# Side-chain swaps in a minibinder against a hydrogenase expression/formation protein

A tyrosine on a target loop, cupped by aromatic side chains from the binder, is the landmark of this site. The target is a hydrogenase expression/formation protein from Pseudomonadota, and its partner is a helical minibinder of 84 residues. Every structure and change in binding here is computed, not measured.

Target sequence: MVEDAKTGGSAENPFETLVLGLGNVLWADEGFGVRAVEALNAGYRFPAGVRLMDGGTQGIFLLPWVRSARRLLILDAIDFGLEPGELRVMHQEDVPRFMGAKKVSMHQAGFQEVLMSAQLADEFPEYITLIGVQPELLDDYGGSLRPCVKARIPDAVEAAVQVLQAWGVEAIPRDEPLAPEERVAPDELEIGAYERGRPD

Starting binder: MREFVLFHVDEFVGDMEFFLEMFQEHFAGASERMGRRFETFMEFTFDTFIVNLRGLLVRYGLEELRDDLERDLYDWFDDLIRRI

Here is the predicted structure of the unmutated complex.
Amino acid sequence: MVEDAKTGGSAENPFETLVLGLGNVLWADEGFGVRAVEALNAGYRFPAGVRLMDGGTQGIFLLPWVRSARRLLILDAIDFGLEPGELRVMHQEDVPRFMGAKKVSMHQAGFQEVLMSAQLADEFPEYITLIGVQPELLDDYGGSLRPCVKARIPDAVEAAVQVLQAWGVEAIPRDEPLAPEERVAPDELEIGAYERGRPD
Amino acid sequence: MREFVLFHVDEFVGDMEFFLEMFQEHFAGASERMGRRFETFMEFTFDTFIVNLRGLLVRYGLEELRDDLERDLYDWFDDLIRRI
Repeated sequence: MVEDAKTGGSAENPFETLVLGLGNVLWADEGFGVRAVEALNAGYRFPAGVRLMDGGTQGIFLLPWVRSARRLLILDAIDFGLEPGELRVMHQEDVPRFMGAKKVSMHQAGFQEVLMSAQLADEFPEYITLIGVQPELLDDYGGSLRPCVKARIPDAVEAAVQVLQAWGVEAIPRDEPLAPEERVAPDELEIGAYERGRPD
Repeated sequence: MREFVLFHVDEFVGDMEFFLEMFQEHFAGASERMGRRFETFMEFTFDTFIVNLRGLLVRYGLEELRDDLERDLYDWFDDLIRRI
């Protein structure tokens, strides 16, 4: 039994390369990772074996994906103690170190535990990179990305493409608008729709 | 492993209850559009969780938990959504 008819997929990861956006889009800069993956998906298409995911705040329930991926690219908001909006790219062993530097939020402890669990099981990805942005504001429920953080999305997408290309993963610019079924999350949650619907 | 999975299911449930509590506290009287958007977020988050949970149960040979656990989770989630 390779796949579940209801979901069209299986728990086994058929994708060698996983691009994972983390965070909660309802909490201001906590949404950066998800928004960056959303933007990457809107700008580029990728060969078979590459999966772009809204990892949200799923925590340990991402473990099967992480343990199965050969290449893992993470996008997230990380408190490095830098100026808001500063972007950093961390590779390999530096990634677990800097994931532990996050300020307390609803999703941080869960994903650090995922990485630790994968290491202990000796099923850690061969290639791992974190693209992190220094957030300005994390605890504004109902807020979107702060301007200095939102402005970094194009740079994060460029960095992601460069990382993927260095891994031998082709990133093909899209020549057509993204179809709804190609999105990583429902249309209603897309950043433009989200920001237009924010109550006063 | 069984206890580990169940603990984290409880944590997820607690997180979703907290998201609802925050919505009710900050957006009492919110527009129908805001209510529908929040509901979409909660539904997407829950659906994603169910898919991931199934994968975790398969990975660790805990499929015997699936039917009862999902029934309880869907019953709980139906109630959660009604409170929006």

That tyrosine, target Y141, lies against binder helix 1, while helix 2 runs from the target's C-terminal region past Q58 to F61. Each step alters the reference, meaning the best design so far.

## Step 1: F49→I

Q: Binder F49, in helix 2, rests on target F61 and makes a backbone hydrogen bond with Q58. Is it correct that F49→I outperforms the reference?

A: No, it is predicted to underperform. The variant cannot be placed confidently on the target, so no contacts explain the loss.

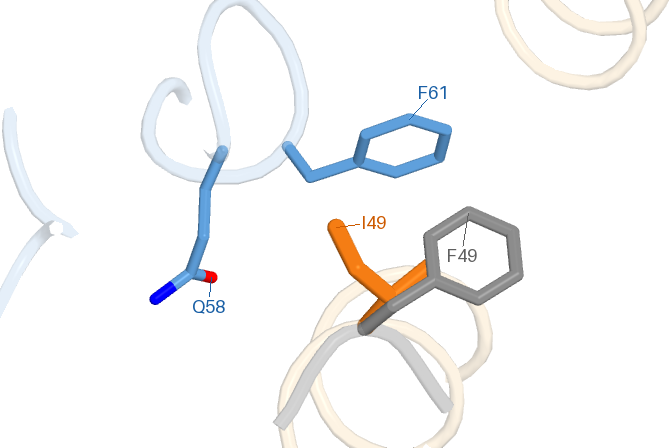
F49→I beside target Q58 and F61, with the old side chain gray, the new one orange and target residues blue. Only one of the repeated predictions is pictured each time, with dashes for its possible hydrogen bonds; the text goes by what most predictions agree on, which may be fewer bonds.

## Step 2: F23→Y and R37→P

Q: Binder F23, in helix 1, grazes target Y141. Binder R37, in helix 2, lies against target Y194 and hydrogen-bonds to the backbone of E188 and A193. How is binding affected by F23→Y with R37→P?

A: Very positively, in the prediction, and both swaps enter the reference. Y23 makes a backbone hydrogen bond with target Y141, while P37 only brushes E188, L189 and Y194. The arginine's bonds seem dispensable, but neither swap can be credited alone.

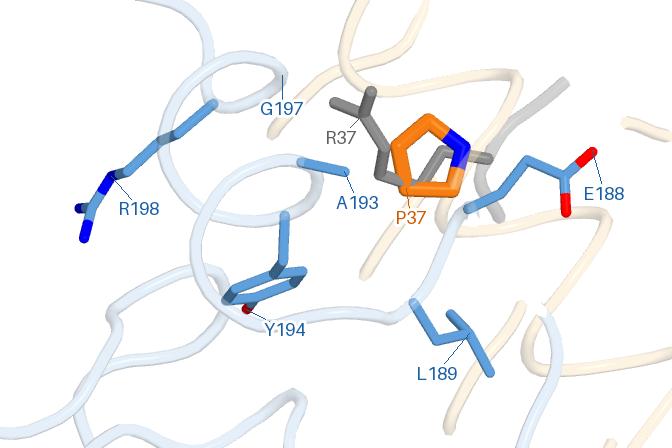
R37→P with target E188, L189, A193 and Y194.

## Step 3: T45→H

Q: Binder T45, midway along helix 2, has a backbone hydrogen bond with target Q58. Can you tell whether T45→H compromises binding?

A: Yes, predicted binding is severely compromised. H45 adds a hydrogen bond to target Q58, but binder F49 and N52 lose theirs. The bulkier ring probably disturbs the network around that glutamine.

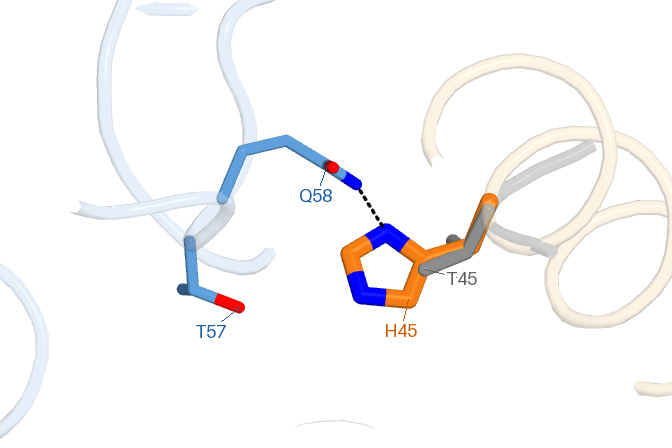
T45→H with target T57 and Q58.

## Step 4: P37→I

Q: Binder P37 only skims target E188, L189 and Y194. Is P37→I likely to strengthen binding?

A: Yes, stronger binding is predicted, and I37 is carried forward. It settles against target Y194 and G197. The branched hydrocarbon probably fills space that proline leaves open, and it restores a backbone NH that may steady helix 2.

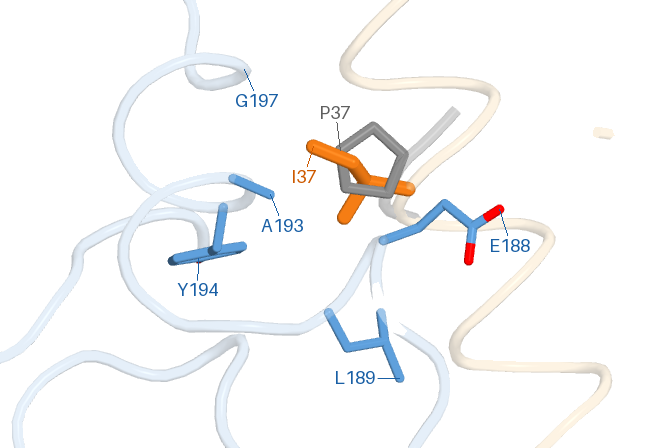
P37→I with target E188, L189, Y194 and G197.

## Step 5: F38→Y

Q: Binder F38, in helix 2, leans on target L26. Is it correct that F38→Y binds better than the reference?

A: No, modelled binding is weaker. Y38 keeps target L26 and also reaches Y141, so the contacts do not explain the drop. One possibility is that its hydroxyl is partly buried without a hydrogen-bond partner.

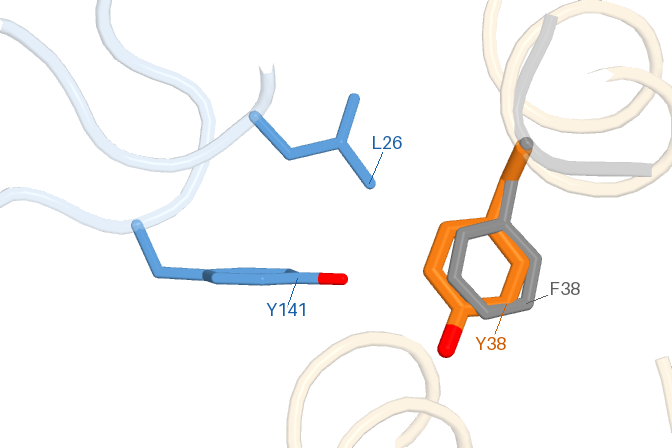
F38→Y with target L26 and Y141.

## Step 6: M34→F and T45→K

Q: In helix 2, binder M34 touches target P199, and T45 has its backbone bond with target Q58. How do M34→F and T45→K together affect binding?

A: Negatively, as computed. F34 spreads over target Y194, G197, R198 and P199, and K45 forms a salt bridge with target D54. However, binder T48, F49 and N52 lose their interactions with target Q58. The resemblance to step 3 casts suspicion on the larger residue at 45, though the pairing leaves this unproven.

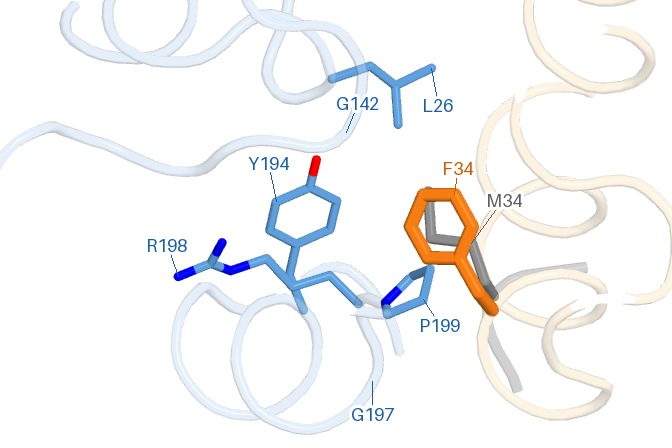
M34→F with target Y194, G197, R198 and P199.

## Step 7: T40→N

Q: Binder T40, in helix 2, nestles against target P186, E188 and L189. Does T40→N compromise binding?

A: Yes, and the predicted loss is large. N40 touches only target E188. Threonine's methyl group probably suits the nonpolar proline and leucine better than a polar amide does.

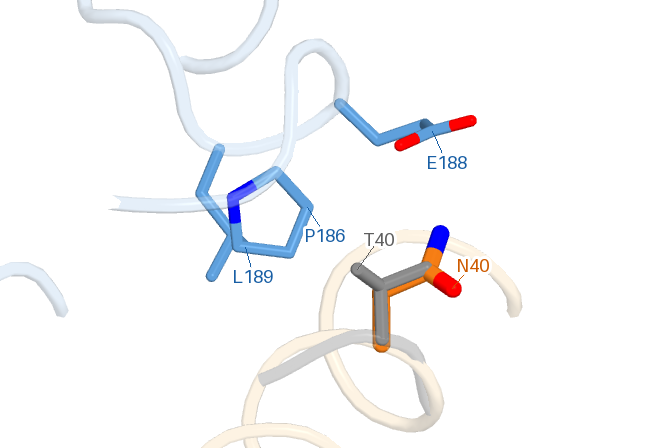
T40→N with target P186, E188 and L189.

## Step 8: F19→Y and F44→L

Q: Binder F19, in helix 1, meets target W27 and has a backbone hydrogen bond with Y141. Binder F44, in helix 2, covers target D54, A185, P186 and L189. Are F19→Y and F44→L likely to strengthen binding?

A: No, they are expected to weaken it greatly. Y19 keeps the backbone bond but trades target W27 for a hydrogen bond to T57, and L44 reaches only target P186. Losing the broad ring at 44 is a plausible cause, although either swap could contribute.

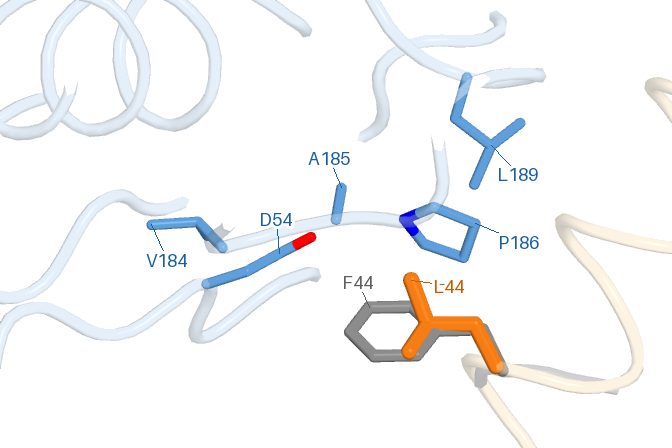
F44→L with target D54, A185, P186 and L189.

## Step 9: M22→F

Q: Binder M22, in helix 1, contacts target W27 and Y141. Is it fair to say that M22→F outperforms the reference?

A: No, it underperforms in the prediction. F22 keeps target Y141 but loses W27. A rigid ring may be unable to fit against both aromatics as a slimmer side chain can.

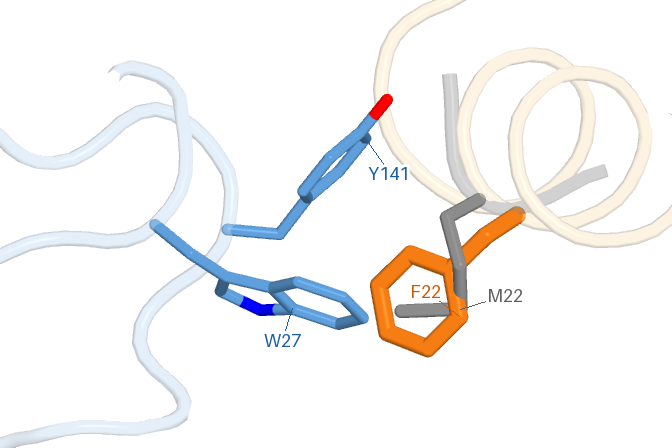
M22→F with target W27 and Y141.

## Step 10: F19→E

Q: Binder F19 still lies against target W27, with its backbone bond to Y141. How is binding affected by F19→E?

A: Positively, as modelled, and E19 joins the reference. It hydrogen-bonds to target N24 and W27, while binder Y23 now rests on target Y141. An asparagine amide and a tryptophan ring NH can both donate to a carboxylate, which may explain why glutamate suits this spot.

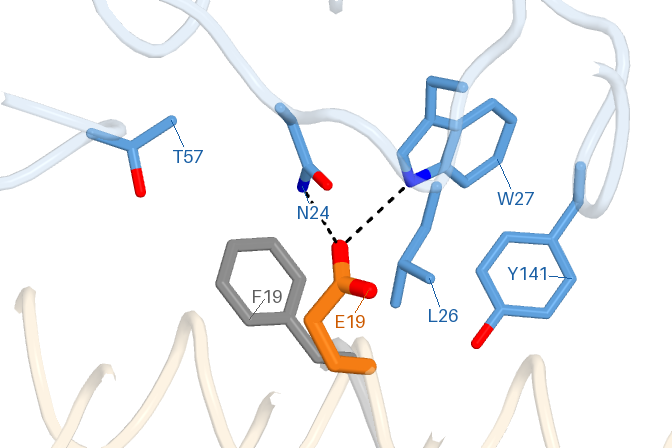
F19→E with target N24, W27 and Y141.

## Step 11: F41→R and R59→V

Q: In helix 2, binder F41 sits on target V25, L26 and L189. Binder R59 forms a salt bridge with target E123 but presses against the like-charged R67. Can you tell whether F41→R with R59→V compromises binding?

A: Predicted binding is intact but no better, so the reference stays. R41 keeps the ring's contacts and adds a salt bridge to target D54, while V59 touches target P64 and R67 and gives up E123. At target Q58, binder T48 switches from packing to hydrogen bonding, and F49 loses its bond. Gains and losses may cancel.

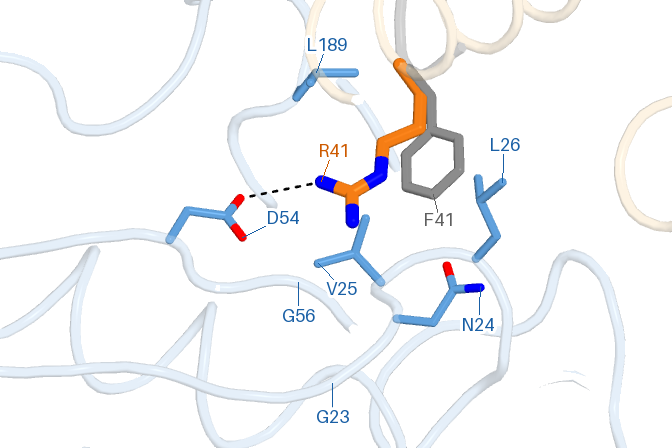
F41→R with target V25, L26, D54 and L189.

## Step 12: G55→I

Q: Binder G55, in helix 2, hardly reaches target P64. Is G55→I likely to strengthen binding?

A: No, it is computed to be about neutral and is not kept. I55 meets target P64 and W65, and binder Y60 gains a hydrogen bond to target R67, but binder L56 loses target L63. The extra bulk seems to redistribute contact without improving the fit.

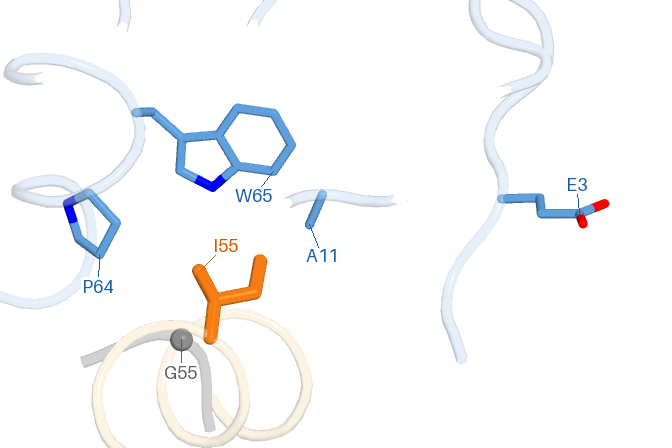
G55→I with target P64 and W65.

## Step 13: L56→I

Q: Binder L56, in helix 2, lies across target F61, L63 and P64. Is it correct that L56→I outperforms the reference?

A: No, predicted performance is on par, and leucine stays. I56 holds target F61 and P64 but not L63, while binder Y60 hydrogen-bonds to target R67. This nonpolar patch apparently accepts either isomer.

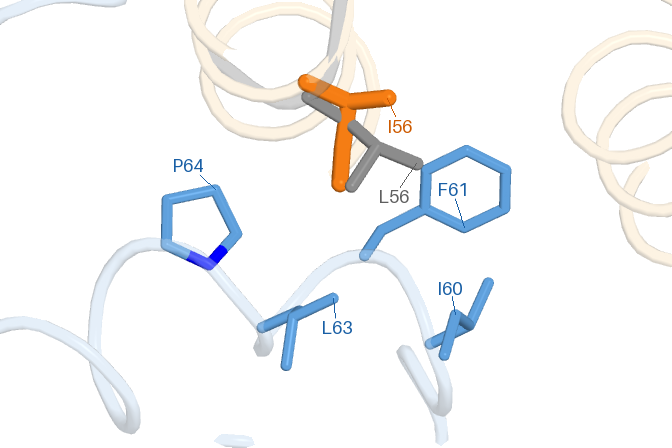
L56→I with target F61, L63 and P64.

## Step 14: F18→W and R59→I

Q: Binder F18, in helix 1, touches target W27, and binder R59 sits by target R67 and pairs with E123. How do F18→W and R59→I affect binding?

A: Hardly at all, by prediction, so neither is kept. W18 finds no stable contact, I59 lies on target L63, P64 and R67, and binder F49 loses its bond with target Q58. Relief of charge repulsion at 59 may offset the lost salt bridge.

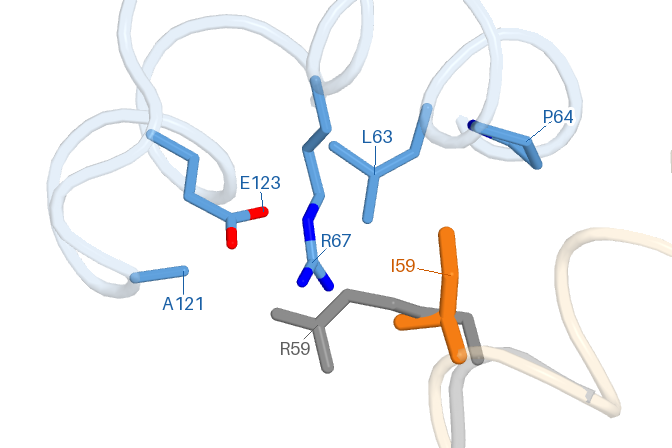
R59→I with target L63, P64, R67 and E123.

## Step 15: F38→S and F44→L

Q: Binder F38 contacts target L26, and binder F44 spans target D54, A185, P186 and L189. Do F38→S and F44→L compromise binding?

A: Yes, modelled binding falls sharply. S38 hydrogen-bonds to target Y141 but leaves L26, L44 again retains only target P186, and binder A30 slips off target P199. Lost nonpolar packing is the likely cause. Both variants carrying L44 fare badly, though neither tests it alone.

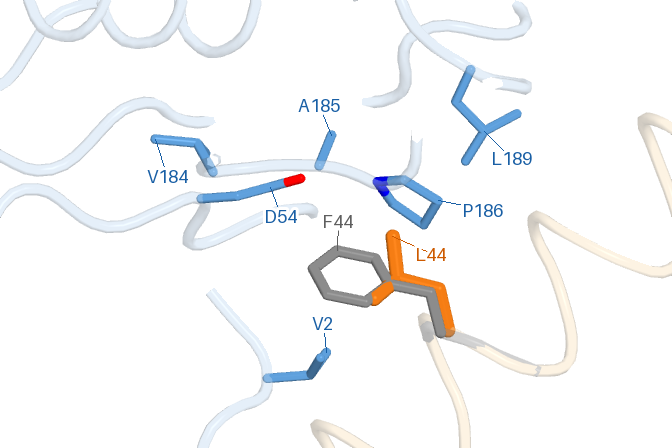
F44→L with target D54, V184, A185, P186 and L189.

## Step 16: F18→N

Q: Binder F18 has target W27 as its partner. Is F18→N likely to strengthen binding?

A: No, the expected effect is neutral, and the reference stands. N18 makes no lasting contact, while binder E19 gains a hydrogen bond to target Y141. Together with step 14, this suggests that contact from position 18 is dispensable.

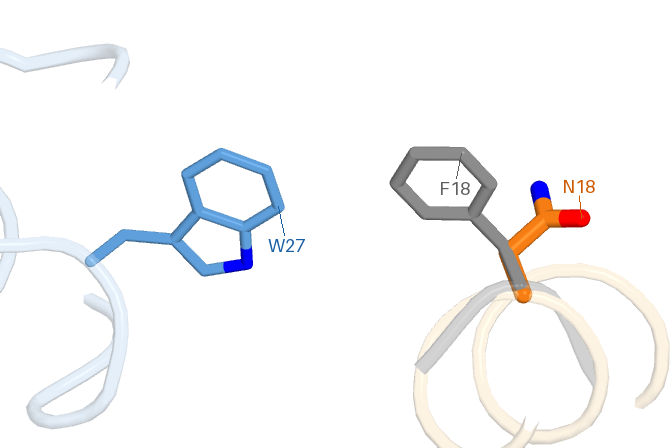
F18→N with target W27.

## Step 17: V9→I and M22→N

Q: In helix 1, binder V9 touches target F61, and M22 touches target W27 and Y141. Is it correct that V9→I with M22→N outperforms the reference?

A: No, computed performance is level, and neither swap is adopted. Both new residues keep their predecessors' partners. Set beside step 9, this hints that fitting against both target aromatics matters more at 22 than being nonpolar, though I9 could mask a cost.

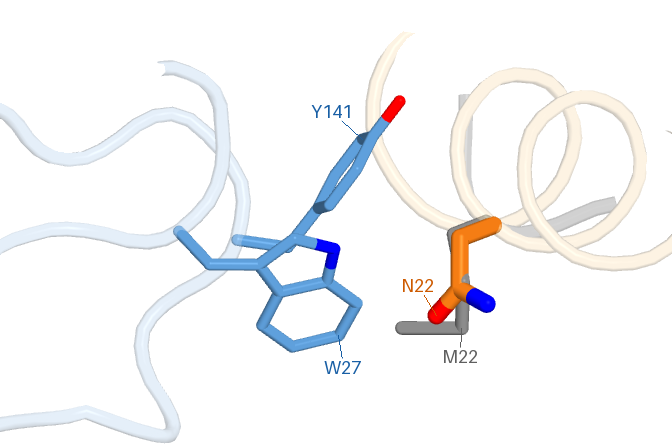
M22→N with target W27 and Y141.

## The resulting design: F19→E, F23→Y and R37→I

The best design overall is the reference from step 10. It is predicted to bind far better than the start, and its interface is modelled with confidence.

Final binder: MREFVLFHVDEFVGDMEFELEMYQEHFAGASERMGRIFETFMEFTFDTFIVNLRGLLVRYGLEELRDDLERDLYDWFDDLIRRI

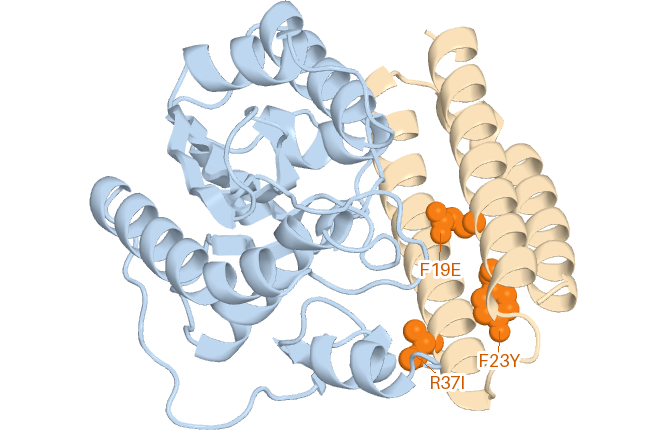
The whole final complex, with the target pale blue, the binder pale orange and the side chains changed by F19→E, F23→Y and R37→I as orange spheres.

## What this target wants

The predictions favor a largely nonpolar face on binder helix 2. That means phenylalanine at 38 against target L26, at 49 against target F61 and probably at 44 over target P186 and L189. Threonine suits 40, and isoleucine suits 37, beside target Y194. A compact threonine at 45 appears to preserve the hydrogen bonds around target Q58.

On helix 1, they favor glutamate at 19 to accept hydrogen bonds from target N24 and W27, and a residue at 22 that reaches both target W27 and Y141. Binder Y23 also meets Y141, although its own contribution is untested. Binder positions 9, 18, 41, 55, 56 and 59 tolerate the swaps tried, some only in pairs, without predicted gain.

The predictions argue against bulky residues at 45, phenylalanine at 22, asparagine at 40, tyrosine at 38, isoleucine at 49 and probably smaller side chains at 38 and 44. Extra contacts alone are a poor guide, especially when they come at the expense of the network around target Q58.